The target is an HTH TetR-type domain-containing protein from Bacteroidia.

Target sequence: MKIGDENIEKIILESAKDLLFRYGVKGWNMDNLARESGMSKRTLYKIIGNKEDLLYKCHSDGLDKNTLLIKKYFKQDKDYCILLDGLSEEILKGIDEFIVASSKTIKTEYPRIEKMIKEKLKIHTKLYIDFYEKGKSQGFLKDNINSNIINNIMITLMKYNLFESKDKSAFESTIKEELDFLFMVIRK

Starting minibinder: MPRISPEAAKRTLKRLWRLYSDPDIAKFFFGDDDDLRRSLLFIARLRAEEYYGADLDDVLREIYR

Structure prediction before any mutation:
Amino acid sequence: MKIGDENIEKIILESAKDLLFRYGVKGWNMDNLARESGMSKRTLYKIIGNKEDLLYKCHSDGLDKNTLLIKKYFKQDKDYCILLDGLSEEILKGIDEFIVASSKTIKTEYPRIEKMIKEKLKIHTKLYIDFYEKGKSQGFLKDNINSNIINNIMITLMKYNLFESKDKSAFESTIKEELDFLFMVIRK
Amino acid sequence: MPRISPEAAKRTLKRLWRLYSDPDIAKFFFGDDDDLRRSLLFIARLRAEEYYGADLDDVLREIYR
Repeated sequence: MKIGDENIEKIILESAKDLLFRYGVKGWNMDNLARESGMSKRTLYKIIGNKEDLLYKCHSDGLDKNTLLIKKYFKQDKDYCILLDGLSEEILKGIDEFIVASSKTIKTEYPRIEKMIKEKLKIHTKLYIDFYEKGKSQGFLKDNINSNIINNIMITLMKYNLFESKDKSAFESTIKEELDFLFMVIRK
Repeated sequence: MPRISPEAAKRTLKRLWRLYSDPDIAKFFFGDDDDLRRSLLFIARLRAEEYYGADLDDVLREIYR
């Protein structure tokens, strides 16, 4: 893909994220996106593909960005407990409004995208496991807690709240409380 | 330090207990029975040791009823 195509792709993706945020997955089609982005449908299909390909790209890029953000967060030269204190807020920063608006439909109707999400979450899982093991080795977390179980509980709470929440505000208030609890109870 | 109230802690524990103890809900969201069992034991320990003062044996009996 040429550099000019990357700029066009960015415009298309930002327009699609706006439609996803405002109308969810089912509330728009490629004609709506063409009007919103100022592109012809021919250009949309050439650069991106069909609507499922577009949804795939939006979610794939969002997960890649989230992975980079959390990796950078864990690399900071800060005390472990300071990182743990801010972790629930950092997790929330990684969840765009379009993800909350689309999550239920993606899980129920788009198995190819759901499979991609599962695969990318394996990378996420390793980052969190390493962080919890670091906390144990430094004496900040309880020694008798399985890091995979901690991560499983975190992912469970995230998935359930993404599936059930009406909007980002409802999602944020509930999940922050639950993550703060999780990160409190694992401390030594 | 922690900024969560005891009431918020109890709500979170009840939510986790329900999600993991109902096999239909757990299977729908998580899919792995081994992860379910291990997560239930961790939640039971948290409940018994840290937040409800319940005897661990009593909590485990309730889970495996």

All structures and binding outcomes here are computational predictions, and none has been measured.

We begin with Ile43→Lys, in the binder's third helix, where the isoleucine only grazes the target's Ile153. Predicted binding is weaker than for the starting design, which remains our incumbent. The mutant has no reliable bound pose, so its contacts are unknown, but a charged side chain probably sits poorly beside this nonpolar surface.

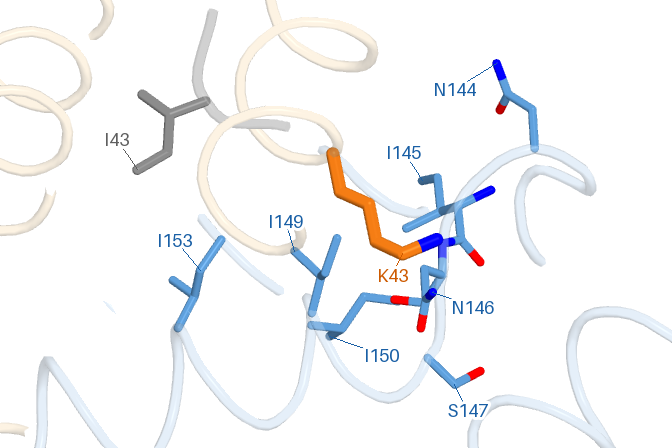
Ile43→Lys near target Ile145, Ile149 and Ile153, with the mutant laid onto the earlier pose (old side chain gray, new one orange, target residues blue). The close-ups each come from a single predicted structure, whose polar contacts are dashed; a bond that most other predictions lack is treated as absent in the text.

Phe28→Leu changes a ring in the second helix that rests against the target's Lys107 and Phe163. This mutant is expected to be a weaker binder, and its placement is again uncertain. Leucine is still hydrophobic, but it may cover these residues less well than a flat aromatic ring.

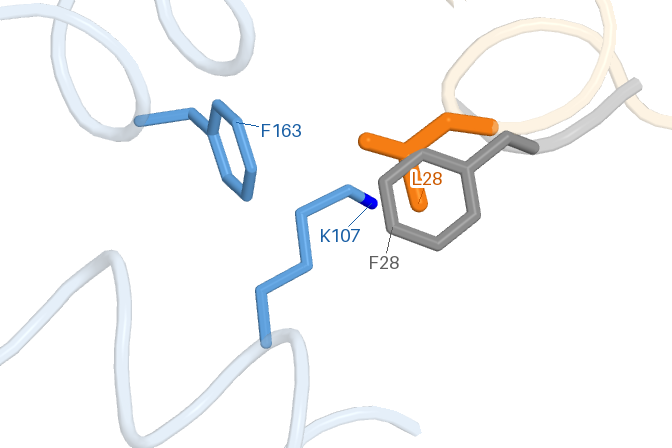
Phe28→Leu with target Lys107 and Phe163.

Back in the third helix, Phe42→Tyr adds a hydroxyl to a ring that lies on the target's Ile149 and Ile153. The substitution is predicted to be deleterious. No trustworthy pose emerges, though we can suspect that the isoleucines offer a polar group little in return for the water it gives up.

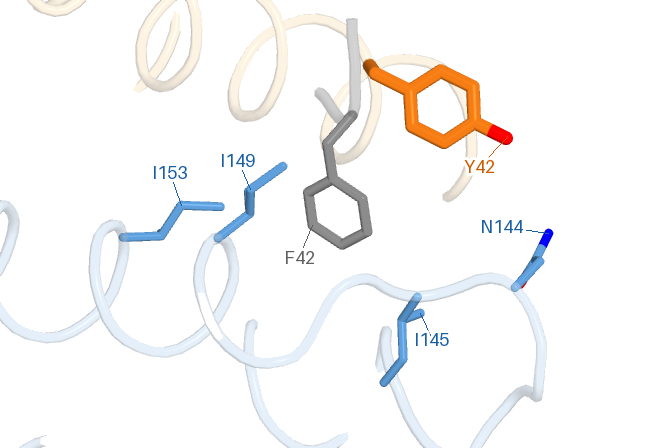
Phe42→Tyr with target Ile145, Ile149 and Ile153.

In the first helix, Ala8 sits against the target's Glu177, and we try Ala8→His. Predicted binding is much weaker, with no dependable model of the complex. The helix probably passes too close to the target here to admit a ring.

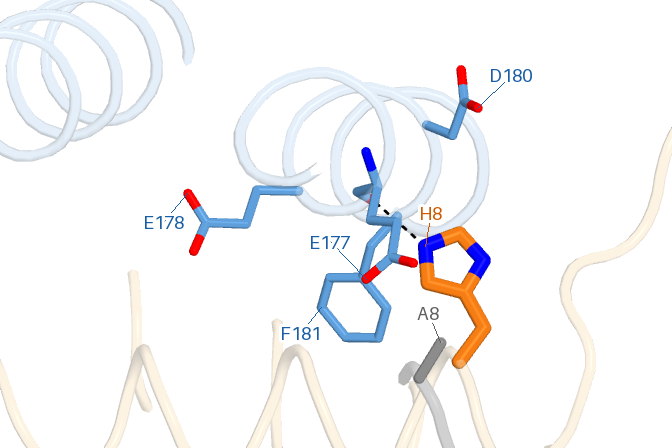
Ala8→His with target Glu177, Asp180 and Phe181.

Leu46→Ala trims a third-helix side chain that touches the target's Val185. This is expected to hurt. The pose is unresolved, but a lone methyl group presumably falls short of the valine and gives up a hydrophobic contact.

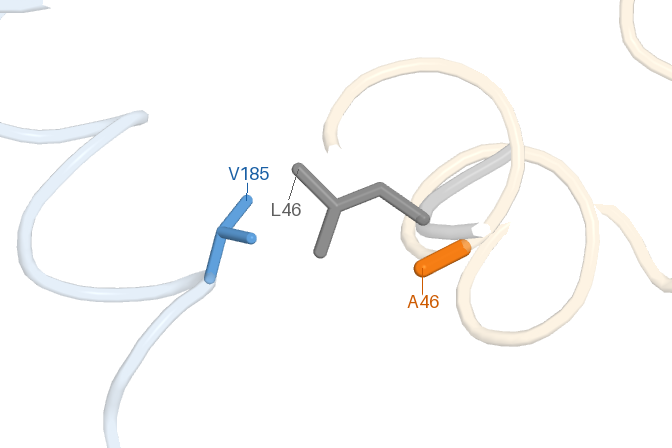
Leu46→Ala with target Val185.

Ile4→Phe takes us to the binder's N-terminal loop, where the isoleucine nestles against the target's Phe181 and Met184. The substitution is predicted to destabilize the complex, and the mutant cannot be placed with confidence. Both residues are hydrophobic, so shape is the likelier issue: a rigid ring may not fit where a branched chain does.

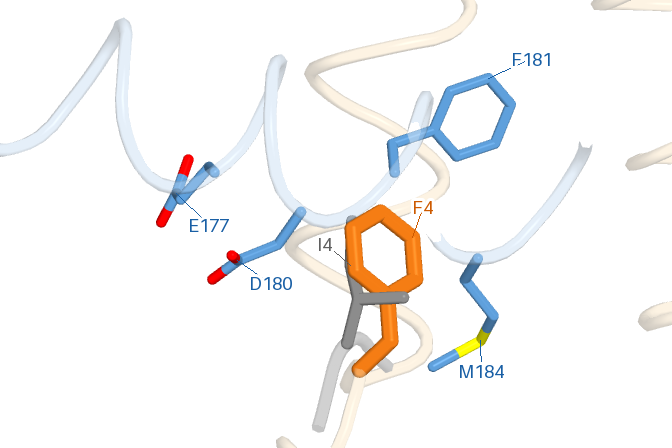
Ile4→Phe with target Asp180, Phe181 and Met184.

We return to the ring that meets the target's Lys107 and Phe163, this time with Phe28→Asn. Predicted binding is weaker, and the pose is uncertain. A polar and a nonpolar replacement have now both fallen short, which suggests that the size or aromatic face of phenylalanine matters here.

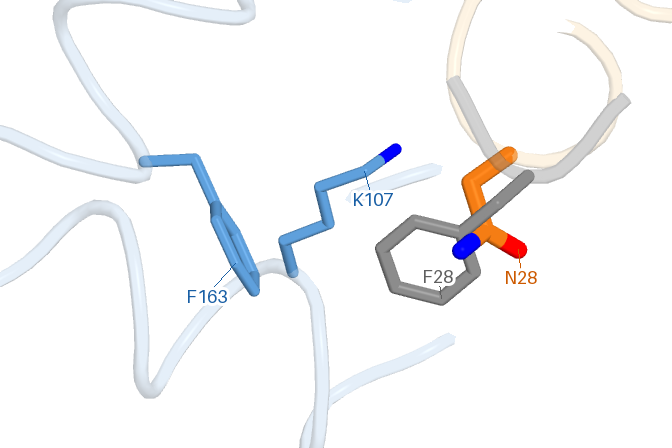
Phe28→Asn with target Lys107 and Phe163.

Asp35→Ser alters a third-helix residue that just brushes the target's Asn152. We get what is expected to be a weaker binder, with no reliable pose. So faint a contact hardly explains the result. The aspartate might instead steady the start of its own helix.

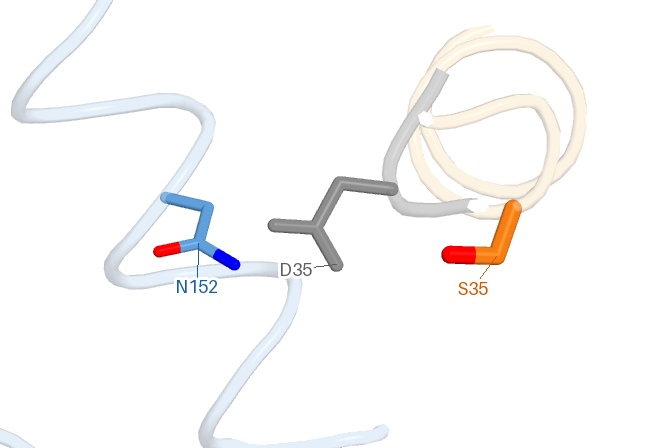
Asp35→Ser with target Asn152.

In the second helix, Phe29 lies among the target's Lys107, Tyr160 and Phe163. The substitution Phe29→Tyr is predicted to be deleterious. Lacking a credible pose, we can only infer that the added hydroxyl is crowded or poorly solvated in this aromatic cluster.

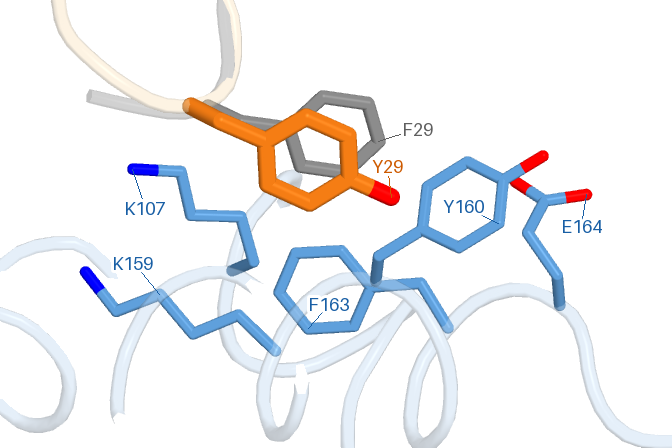
Phe29→Tyr with target Lys107, Tyr160 and Phe163.

Arg11→Tyr replaces a first-helix residue that forms a salt bridge with the target's Glu177. It is expected to hurt badly, and the bound arrangement is uncertain. The mutant both loses a charge and gains a stiff ring. Either could be responsible, and this comparison cannot separate them.

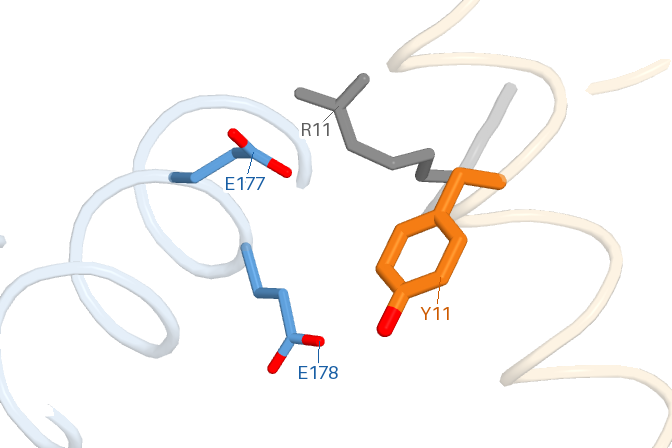
Arg11→Tyr near target Glu177 and Glu178, with the mutant laid onto the earlier pose.

Two residues along, Leu13 leans on the target's Phe181. With Leu13→Asp, predicted binding is far weaker and no convincing pose is found. Burying a carboxylate against a phenyl ring is probably costly, and aspartate also tends to weaken helices.

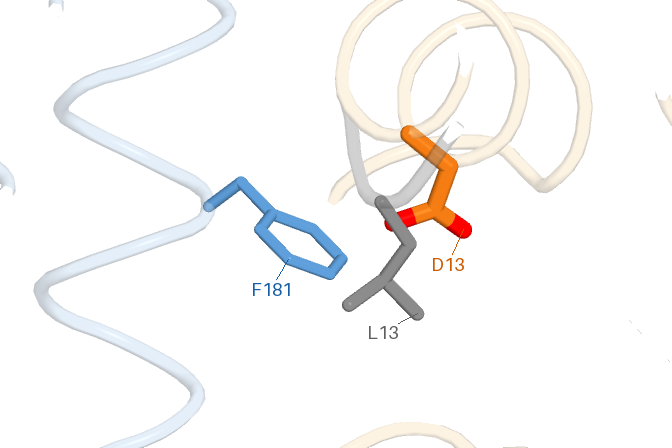
Leu13→Asp with target Phe181.

Phe42→His revisits the ring on the target's Ile149 and Ile153. This substitution is predicted to destabilize the complex, and it too leaves the pose in doubt. Histidine is smaller than phenylalanine and tyrosine is larger, but both are more polar, so the shared problem may be polarity on a greasy patch.

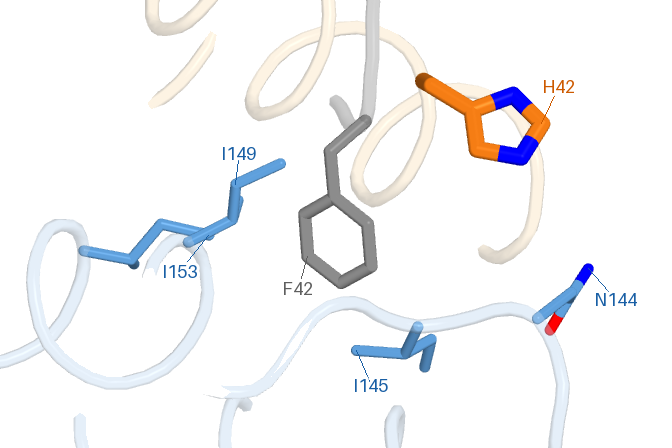
Phe42→His with target Ile145, Ile149 and Ile153.

Arg15, in the first helix, rests on the target's Tyr160, hydrogen-bonds to its Asn161 and forms a salt bridge with its Glu178. The Arg15→Pro mutant is expected to be a much weaker binder, and it has no reliable placement. Proline cannot reproduce those interactions and is also likely to kink the helix, so side chain and backbone may share the blame.

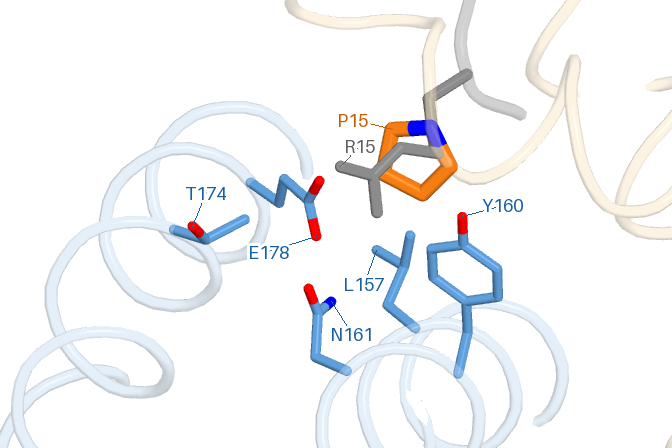
Arg15→Pro with target Tyr160, Asn161 and Glu178.

Next comes Arg47→Tyr in the third helix, where the arginine has no lasting contact with the target. Predicted binding is much stronger, and this mutant becomes the incumbent. The tyrosine settles against the target's Phe181, Leu182 and Val185 and hydrogen-bonds to the backbone of Leu182. It likely fills a hydrophobic patch that arginine left unused, while finding a partner for its hydroxyl.

Other contacts shift too. The binder's Ile25, Leu36 and Ser39 now touch the target's Tyr160, Asn152 and Ile149, respectively. Meanwhile, binder Leu16 eases away from target Ile153 and Leu157, and binder Tyr20 loses its hydrogen bond to target Thr156.

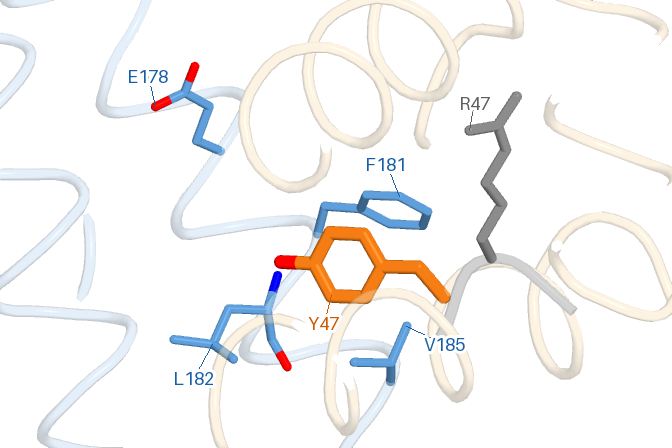
Arg47→Tyr with target Phe181, Leu182 and Val185, with the old binder laid onto the new pose.

With Tyr47 in place, we try Arg11→Gly, again at the salt bridge to the target's Glu177. The substitution is predicted to be neutral, so the incumbent keeps its arginine. Glycine makes no steady contact, and the binder's Ile25 and Phe29 lose touch with the target's Tyr160 and Lys107, respectively. The salt bridge appears dispensable here. Tyrosine's earlier penalty may therefore have come from its bulk, although that mutant had a different background.

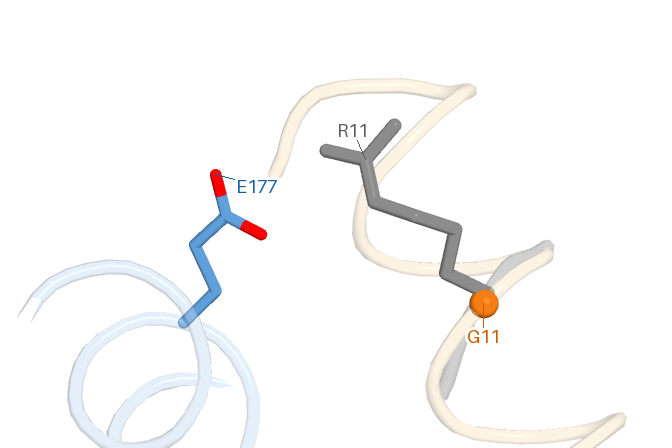
Arg11→Gly with target Glu177.

Thr12→Ser removes a methyl group from a first-helix residue wedged against the target's Glu178 and Phe181. This is predicted to stabilize the complex greatly, and the mutant takes over as the incumbent. Serine keeps the contact with Phe181 and gives up the one with Glu178. Contacts alone do not explain the gain, but a smaller, unbranched side chain may let the helix seat more comfortably.

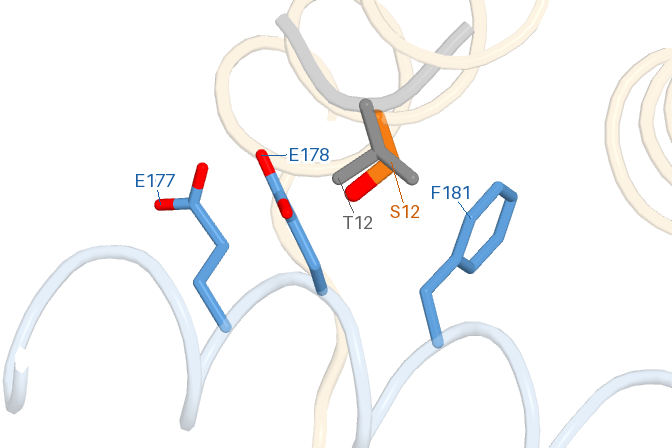
Thr12→Ser with target Glu177, Glu178 and Phe181.

On that background we make Leu16→Phe, one helical turn along, where the leucine now only skims the target's Ile153 and Leu157. The result is expected to be a far weaker binder, and the incumbent stands. The new ring does press against Ile153, Leu157 and Phe181. However, the binder's Ala9 loses the target's Phe181, and its Phe42 and Ile43 both lose the target's Ile149. The ring probably acts as a wedge, gaining local contact while lifting its neighbors away.

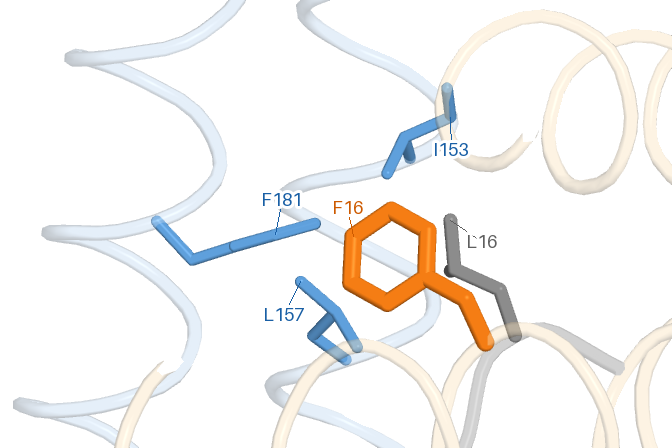
Leu16→Phe with target Ile153, Leu157 and Phe181.

The best design overall carries Arg47→Tyr and Thr12→Ser. Its modelled interface is confident, and its predicted binding is much stronger than that of the starting design.

Final sequence: MPRISPEAAKRSLKRLWRLYSDPDIAKFFFGDDDDLRRSLLFIARLYAEEYYGADLDDVLREIYR

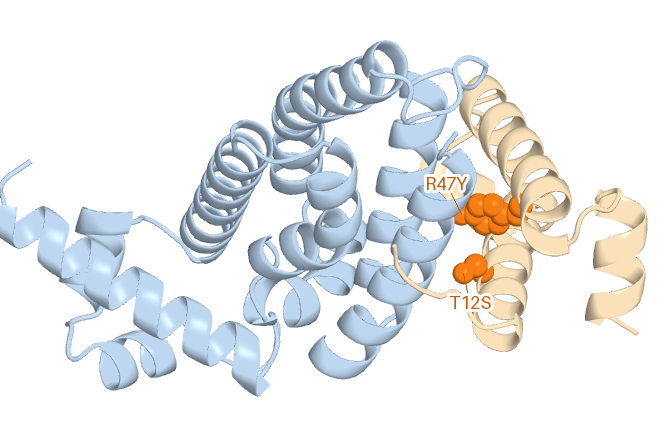
The final complex, with the target pale blue, the binder pale orange and the side chains that differ from the start shown as orange spheres.

So what does this target want? The predictions favor well-fitted nonpolar cover over its Phe181, Leu182, Met184 and Val185. The binder supplies this with a branched isoleucine at position 4, leucines at 13 and 46, and above all a tyrosine at 47. The tyrosine's packing persists in the final model while its hydrogen bond does not, so the ring looks like the steadier contribution.

Elsewhere, the predictions favor phenylalanine at binder positions 28 and 29, against the target's Phe163 and its neighbors, and nonpolar side chains at 42 and 43, over the target's Ile149 and Ile153. Binder Arg15 is worth keeping for its links to the target's Tyr160, Asn161 and Glu178, although it was compared only with proline. Asp35 is preferred to serine for unclear reasons, while the salt bridge from Arg11 seems optional.

Along the binder's first helix, the predictions favor modest size, with alanine at 8, serine at 12 and leucine at 16. They argue against rings at 8, 11 and 16, proline within that helix, and charged or polar groups facing the hydrophobic patches without a partner. Added bulk is expected to help where the target has room for it, and to hurt where it pushes the rest of the binder away.